# Substitutions in a minibinder against a NifU-like protein

The target is a NifU-like protein from Pseudomonadota.

Target sequence: MTTSLLPTPSAASMAPATDDDRLRRIAATIEEMRPMLQNDGGDMELVEVSGDVVRVGLRGACVGCGMAGHTLGAVRRRLVEVLGTHIRVLPAPLP

Starting binder sequence: SPADERLAAFFRGFLEQLMREVKRFGDEAYFDEYARAMAPFLGGWSERAKEIFVRVARQVKAENA

The predicted pose of the binder on its target:
Amino acid sequence: MTTSLLPTPSAASMAPATDDDRLRRIAATIEEMRPMLQNDGGDMELVEVSGDVVRVGLRGACVGCGMAGHTLGAVRRRLVEVLGTHIRVLPAPLP
Amino acid sequence: SPADERLAAFFRGFLEQLMREVKRFGDEAYFDEYARAMAPFLGGWSERAKEIFVRVARQVKAENA
């Protein structure tokens, strides 16, 4: 519909409620954390969720000085808290 | 140089924290994936900064193998 982050229900709907719920929680967590980055002159955006990999784009000051690693680590720790499972967070280019 | 040492210490701080986390979850392969995925963001860094980042990542991995 308006969000390309939601999985499309299709022939591969082997865990549709879990996939939808998981994606919503991931997206909400990313939005919750954006103000923290914005306060430091940066920002982030959810780019893709694929299995246990969440790809996050970073903008501004946090891209150019190595803060990206700290930021992605914080995102991962928060997502693990929210989802109750291990997840890999990786940087991605922004569209 | 002193600037290189400061940058290396900065990178080491968060790379060591990441290593502690991946060991806690038993997912040390993630450290390697993370280091590789940072390459697009390193495109905005000087070649020296990229070299320092890669060097420190290797050191942290070796120290925690």
């Amino acid at each position: 519909m308006t969000t390309s982050l939601l999985p499309t229900p299709s022939a591969a709907s082997m865990a549709p409620a879990t996939d939808d719920d998981r994606l919503r929680r991931i997206a909400a967590t990313i939005e919750e954390m954006r103000p923290m980055l914005q306060n430091d002159g940066g920002d982030m955006e959810l780019v893709e969720v694929s299995g246990d990999v969440v790809r996050v784009g970073l903008r501004g000051a946090c891209v150019g000085c190595g803060m990206a690693g700290h930021t992605l680590g914080a995102v991962r720790r928060r997502l693990v808290e929210v989802l109750g499972t291990h997840i890999r967070v990786l940087p991605a280019p922004l569209p | 140089s002193p600037a290189d040492e400061r940058l290396a210490a900065f990178f080491r701080g968060f790379l060591e924290q990441l290593m502690r986390e991946v060991k806690r979850f038993g997912d040390e392969a993630y450290f390697d994936e993370y280091a590789r995925a940072m390459a697009p963001f390193l495109g905005g860094w000087s070649e020296r900064a990229k070299e320092i980042f890669v060097r420190v990542a290797r050191q942290v991995k070796a120290e925690n193998a």

All structures and binding effects described here are computed predictions, and none has been measured in a laboratory.

## The binder's loop and the helices on either side

Is it worth changing the binder's aspartate 27 to glutamate? Probably not; binding is predicted to fall, so the starting design remains the running best. From the loop between helices 1 and 2, Asp27 hydrogen-bonds to target His86 and forms a salt bridge with target Arg88. The variant cannot be placed reliably on the target, but since glutamate keeps the charge, its extra length may be the problem.

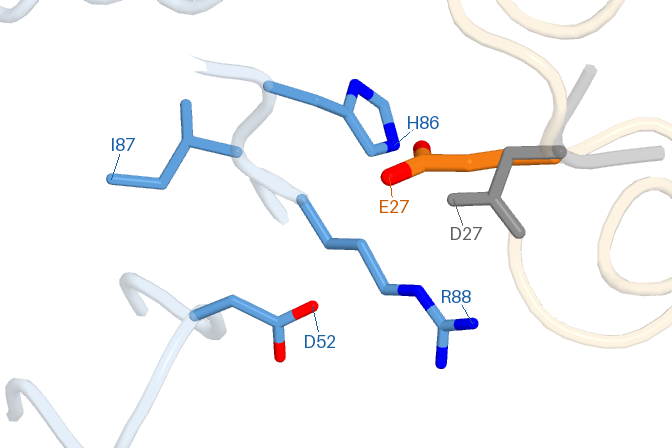
Aspartate 27 to glutamate, laid onto the earlier design's pose, with the old side chain gray, the new one orange and target Asp52, His86, Ile87 and Arg88 blue. The close-ups each come from a single predicted structure, whose polar contacts are dashed; the text counts only contacts that most of the models share.

Is the interaction likely to be reinforced by changing phenylalanine 10 to serine and tryptophan 45 to isoleucine? Yes, stronger binding is predicted, and this variant becomes the running best. In helix 1, Phe10 lies against target Gly66 and Met67, whereas Ser10 hydrogen-bonds to target His70. In helix 2, Trp45 hydrogen-bonds to the backbone of target Val63 and covers Gly64 and Cys65, whereas Ile45 only grazes Cys65. The new polar contacts may outweigh the lost packing, but neither substitution can be credited alone.

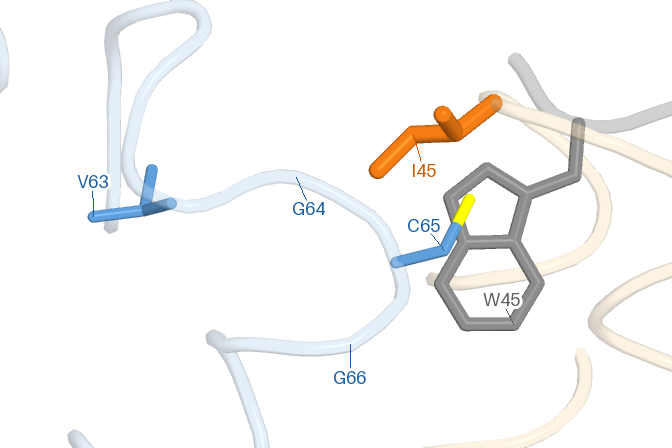
Tryptophan 45 to isoleucine, beside target Val63, Gly64, Cys65 and Gly66.

Is changing phenylalanine 25 to glutamine together with aspartate 27 to tyrosine expected to enhance or reduce affinity? It is expected to reduce it, and both substitutions are dropped. Gln25 stays against target His86 and adds a hydrogen bond to Arg76. Tyr27 hydrogen-bonds to target Asp52 and touches His86 and Arg88, but the salt bridge to Arg88 is gone. That loss is a plausible cause, though the two effects cannot be separated.

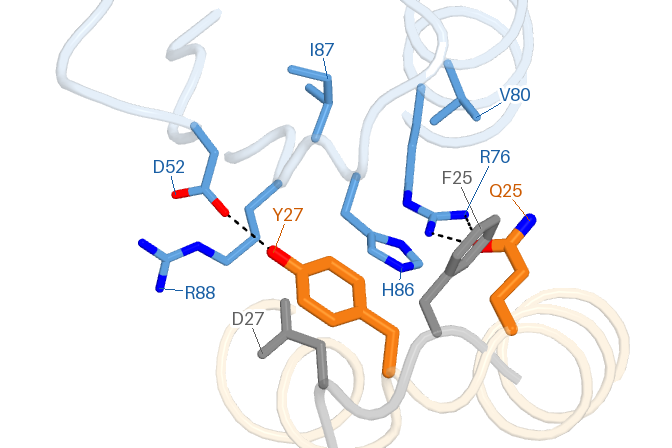
Phenylalanine 25 to glutamine and aspartate 27 to tyrosine, near target Asp52, Arg76, His86 and Arg88.

Is it true that changing glutamate 21 to leucine would leave binding unaffected? Yes, essentially no change is predicted, and the running best keeps Glu21. This helix 1 position trades a salt bridge with target Arg76 for packing against the same residue. Arginine has a long hydrocarbon stem, so nonpolar contact may make up for the lost charge pairing.

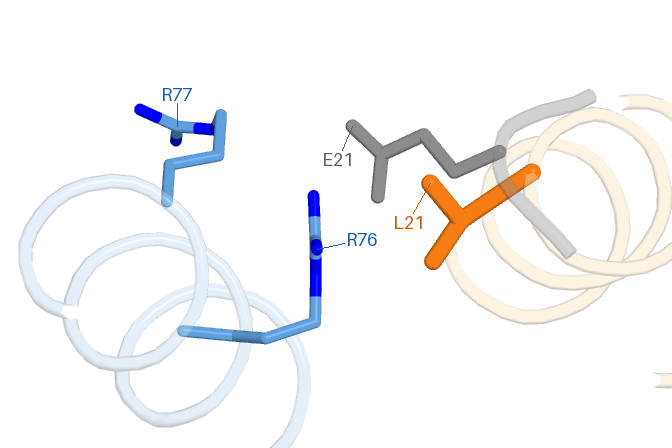
Glutamate 21 to leucine, with target Arg76 and Arg77.

Would changing glutamine 17 to isoleucine be worthwhile? Not for binding; no change is expected, and Gln17 stays. Glutamine only brushes target Arg77 from helix 1, and isoleucine makes no lasting contact, which suggests that neither contributes much.

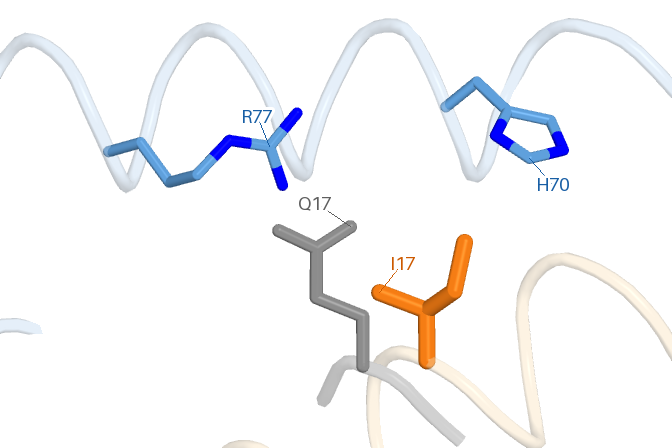
Glutamine 17 to isoleucine, near target His70 and Arg77.

## Helix 2 and the target's strand

Is changing proline 40 to arginine likely to reinforce the interaction? Yes, binding is predicted to improve, making this the running best. Neither residue steadily touches the target, so the effect appears indirect. Proline lacks the backbone NH that a helix uses for hydrogen bonding, and replacing it may steady helix 2. Nearby, binder Phe41 gains contact with target Ala92 and binder Ile45 with target Val63, although binder Ser10 loses its hydrogen bonds to target His70.

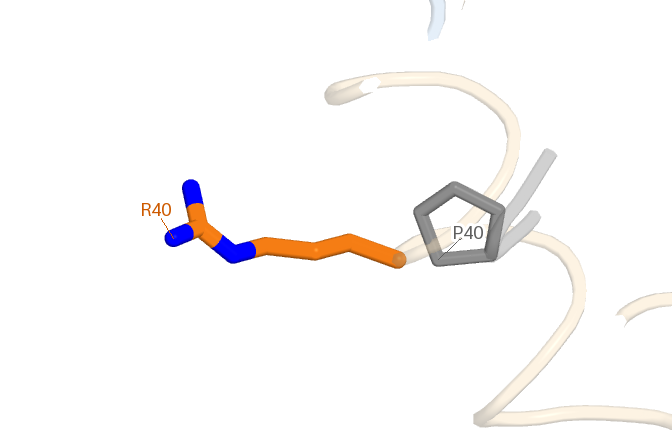
Proline 40 to arginine, with no target residue close enough to draw.

Should changing tyrosine 30 to threonine enhance affinity or reduce it? A large reduction is expected, and Tyr30 is kept. Its ring lies among target Arg76, Arg88, Val89 and Leu90, and it hydrogen-bonds to the backbone of Val89. The variant has no dependable modelled pose, but threonine is probably too short to fill this site.

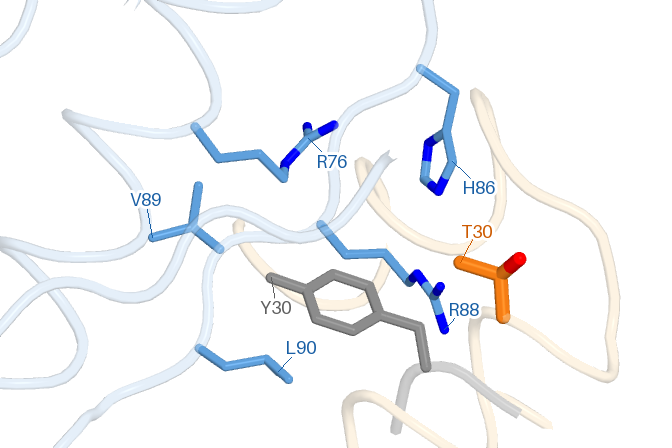
Tyrosine 30 to threonine, with target Arg76, His86, Arg88, Val89 and Leu90.

Would binding be unaffected by changing tyrosine 30 to histidine? No, it is predicted to drop sharply, so Tyr30 stays. The smaller ring still meets target Arg88 and Leu90 but loses Arg76 and Val89, including the backbone hydrogen bond. An aromatic ring alone seems insufficient without tyrosine's reach.

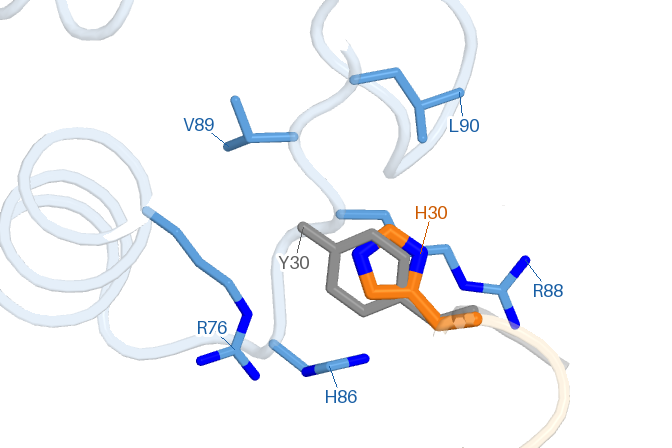
Tyrosine 30 to histidine, with target Arg76, His86, Arg88, Val89 and Leu90.

Is changing tyrosine 30 to tryptophan worth it? Probably not; weaker binding is predicted, and the variant is set aside. Trp30 rests against target Arg76, His86 and Arg88 but gives up Val89 and Leu90. Like histidine, it lacks the bond to the target's backbone, which suggests that tyrosine's shape and hydroxyl matter more than bulk.

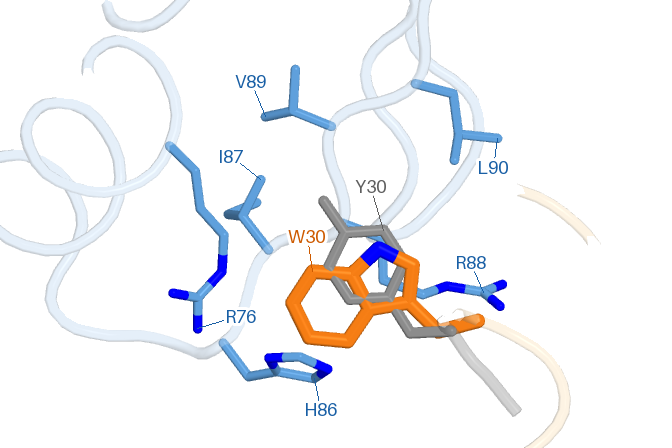
Tyrosine 30 to tryptophan, with target Arg76 and His86 through Leu90.

Is the interaction likely to be strengthened by changing glutamate 33 to tryptophan? No, it is predicted to be undermined, and Glu33 remains. Glutamate forms a salt bridge with target Arg88 and touches Leu90. Tryptophan spreads across target Val53, Arg88 and Leu90, but the added surface apparently does not repay the lost charge pairing.

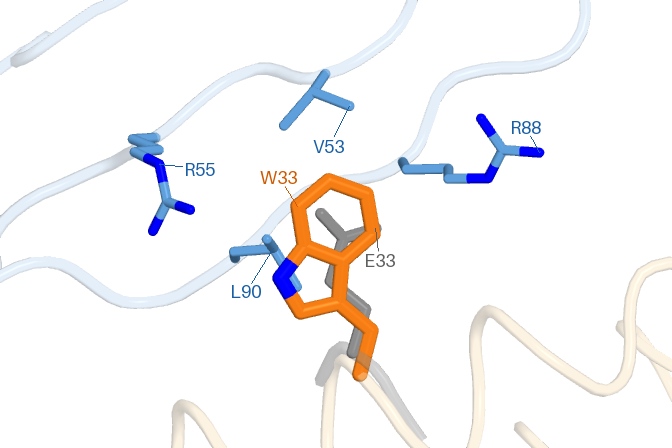
Glutamate 33 to tryptophan, with target Val53, Arg55, Arg88 and Leu90.

Is changing alanine 37 to isoleucine expected to be affinity-enhancing or affinity-reducing? It is expected to be reducing, so Ala37 is retained. Both residues sit against target Leu90 and Pro91, and contacts elsewhere shift in both directions, leaving no clear explanation. Isoleucine branches close to the backbone and may fit this helical position less comfortably.

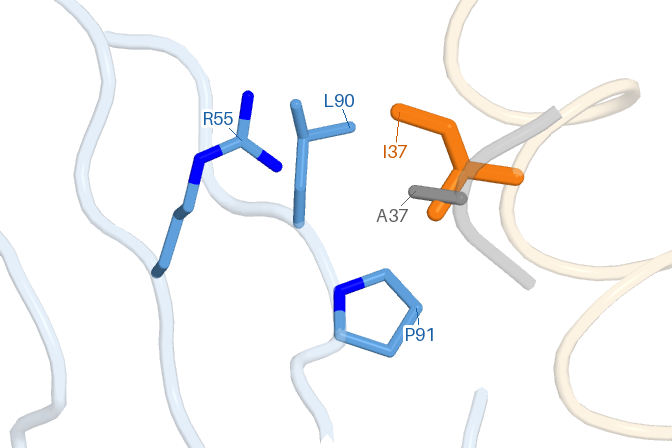
Alanine 37 to isoleucine, with target Arg55, Leu90 and Pro91.

## Helix 1 and the target's helical surface

Is it true that changing glutamate 21 to serine would make no difference to binding? No, a steep drop is predicted, and Glu21 stays. Serine hydrogen-bonds to target Arg76 in place of the salt bridge. Since leucine is tolerated here, the position may need either a charge or enough bulk to lie along the arginine, and serine offers neither.

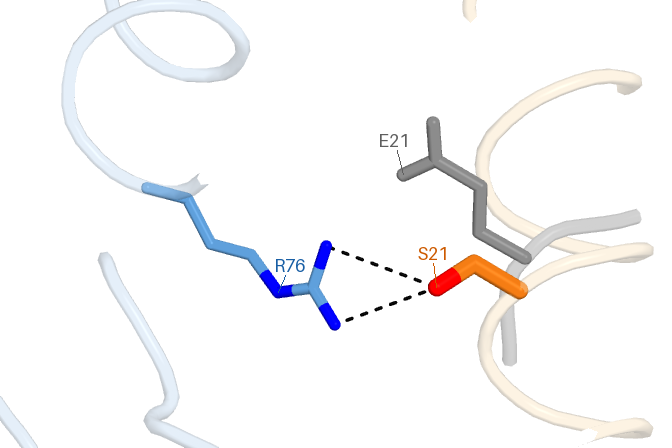
Glutamate 21 to serine, beside target Arg76.

Would it pay to change leucine 7 to glycine? Probably not; binding is predicted to fall a long way, and Leu7 is kept. Leucine contacts target Cys65, while the variant's placement on the target is uncertain. Glycine removes the nonpolar side chain and tends to loosen helices, and either effect could be responsible.

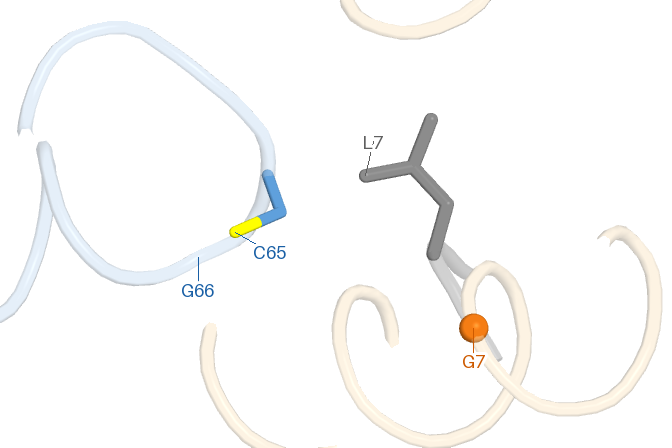
Leucine 7 to glycine, laid onto the earlier design's pose, with target Cys65 and Gly66.

## The target's stretch from Val63 to His70

Is changing isoleucine 45 to glutamine likely to reinforce the interaction? No, the modelled interaction weakens, and Ile45 stays. Isoleucine rests on target Val63, whereas glutamine only skims Gly64 and Cys65. Binder Phe41 also loses target Val63 and Ala92. Although binder Leu42 and Ala49 now reach target Cys65, this patch seems to prefer a nonpolar residue at position 45.

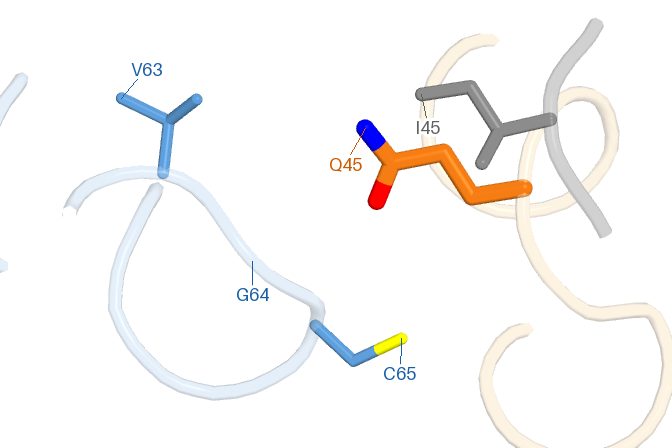
Isoleucine 45 to glutamine, with target Val63, Gly64 and Cys65.

Would changing leucine 42 to lysine raise or lower affinity? It is expected to lower it greatly, so the variant is dropped. Neither residue holds a steady contact with the target here, and the loss of contact between binder Phe14 and target His70 explains little. Leu42, in helix 2, may support the binder's own nonpolar core, where a charge would be costly.

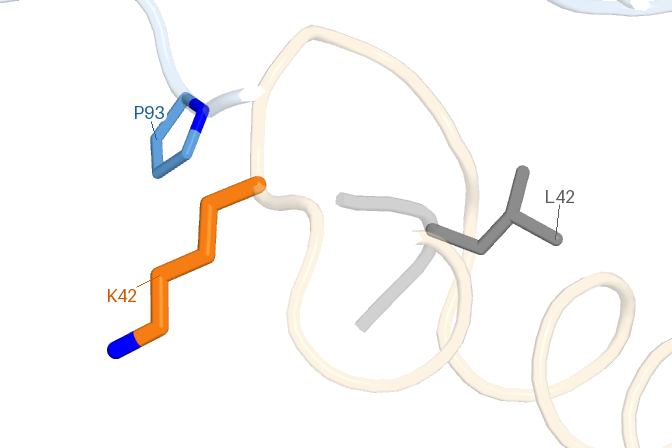
Leucine 42 to lysine, with the old binder laid onto the new pose and target Pro93 drawn.

Would changing leucine 42 to methionine leave binding as it is? Yes, predicted binding is essentially unaffected, and the running best keeps Leu42. Methionine reaches target Cys65 without evident benefit. Its tolerance fits the idea that this position mainly needs a sizeable nonpolar side chain.

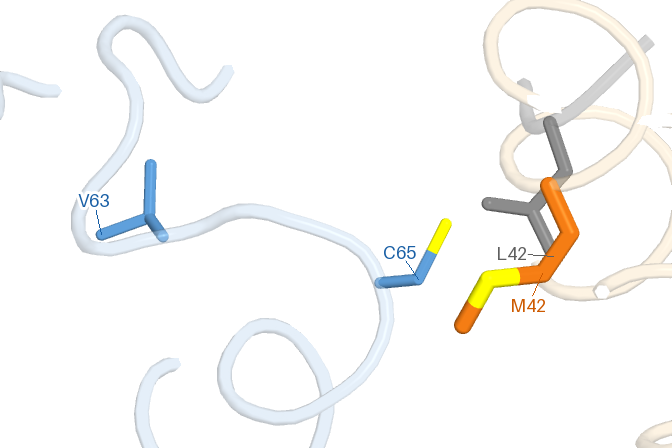
Leucine 42 to methionine, with target Val63 and Cys65.

Is it worth changing phenylalanine 14 to serine? Probably, yes. A large gain in binding is predicted, and the variant becomes the running best. From helix 1, both residues lie against target Gly69 and His70. With the smaller one in place, binder Ser10 touches target Gly66 and recovers its hydrogen bonds to His70. Removing the bulky ring may let helix 1 settle more snugly against the target's helix.

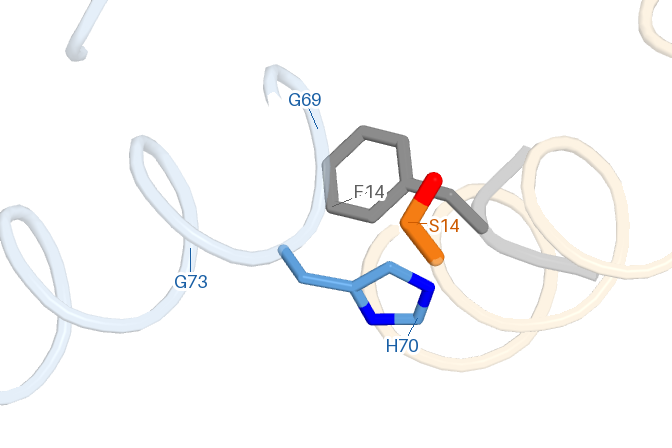
Phenylalanine 14 to serine, with target Gly69, His70 and Gly73.

## Around the target's His86

Is the interaction likely to be reinforced by changing both aspartate 27 and leucine 42 to glycine? No, it is predicted to be severely undermined, and neither substitution is kept. Gly27 loses the hydrogen bond to target His86 and the salt bridge to Arg88. Leu42 touches target Cys65 in the running best, while Gly42 only brushes target Ala68. Lost contacts and a more flexible backbone could both contribute, and each substitution's share is unknown.

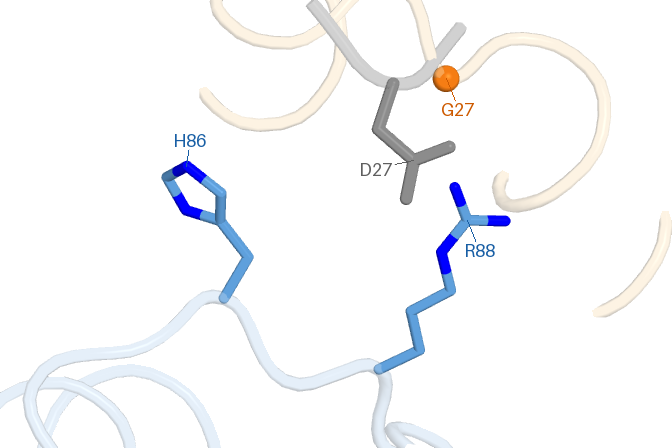
Aspartate 27 to glycine, with target His86 and Arg88.

Is changing glutamate 21 to tryptophan along with alanine 37 to phenylalanine expected to enhance or reduce affinity? It is expected to do neither, so the running best stands. Trp21 gives up salt bridges with target Arg76 and Arg77 but still lies against both, reaches Val80 and hydrogen-bonds to His86. Phe37 keeps target Leu90 and Pro91 and adds Arg55. Broader packing may offset the lost salt bridges, or one substitution may mask the other.

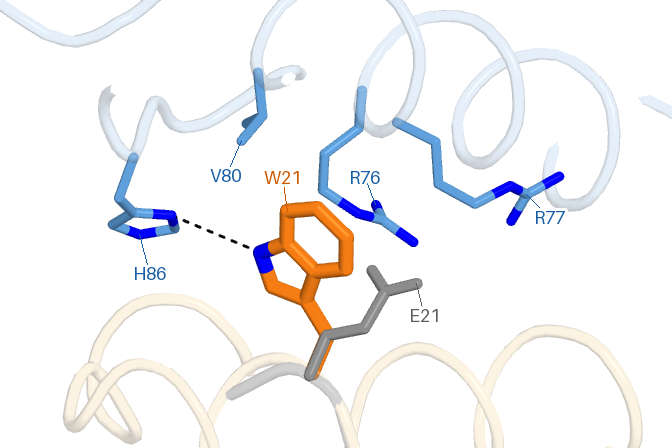
Glutamate 21 to tryptophan, with target Arg76, Arg77, Val80 and His86.

## The whole interface

The best design overall carries phenylalanine 10 to serine, phenylalanine 14 to serine, proline 40 to arginine and tryptophan 45 to isoleucine. It is predicted to bind far better than the starting design, and its interface is modelled with confidence.

Its sequence: SPADERLAASFRGSLEQLMREVKRFGDEAYFDEYARAMARFLGGISERAKEIFVRVARQVKAENA

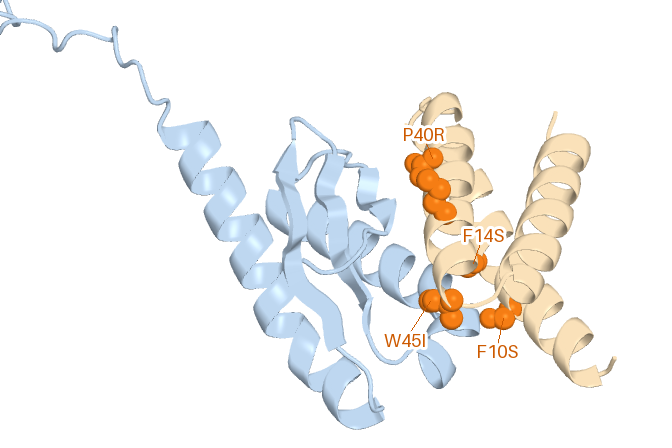
The final complex, with the target pale blue, the binder pale orange and the side chains that differ from the start as orange spheres.

What does this target want from a binder? At the target's strand, the predictions favor binder Tyr30, which bonds to the backbone of target Val89, flanked by binder Asp27 and Glu33, which pair with target Arg88. Alanine suits binder position 37 better than isoleucine. Opposite target Arg76, binder position 21 does about equally well with glutamate or leucine.

Along target Gly66 to His70, the predictions favor small side chains, clearly so for binder Ser14 and tentatively for Ser10, which is never tested alone. Around target Cys65, they favor nonpolar residues at binder positions 7, 42 and 45. Helix 2 fares better with arginine than proline at position 40.

They argue against replacing binder Tyr30, lengthening or removing the acid at 27, trading the acid at 33 for bulk, shrinking position 21 to serine, and putting glycine at 7, lysine at 42 or glutamine at 45.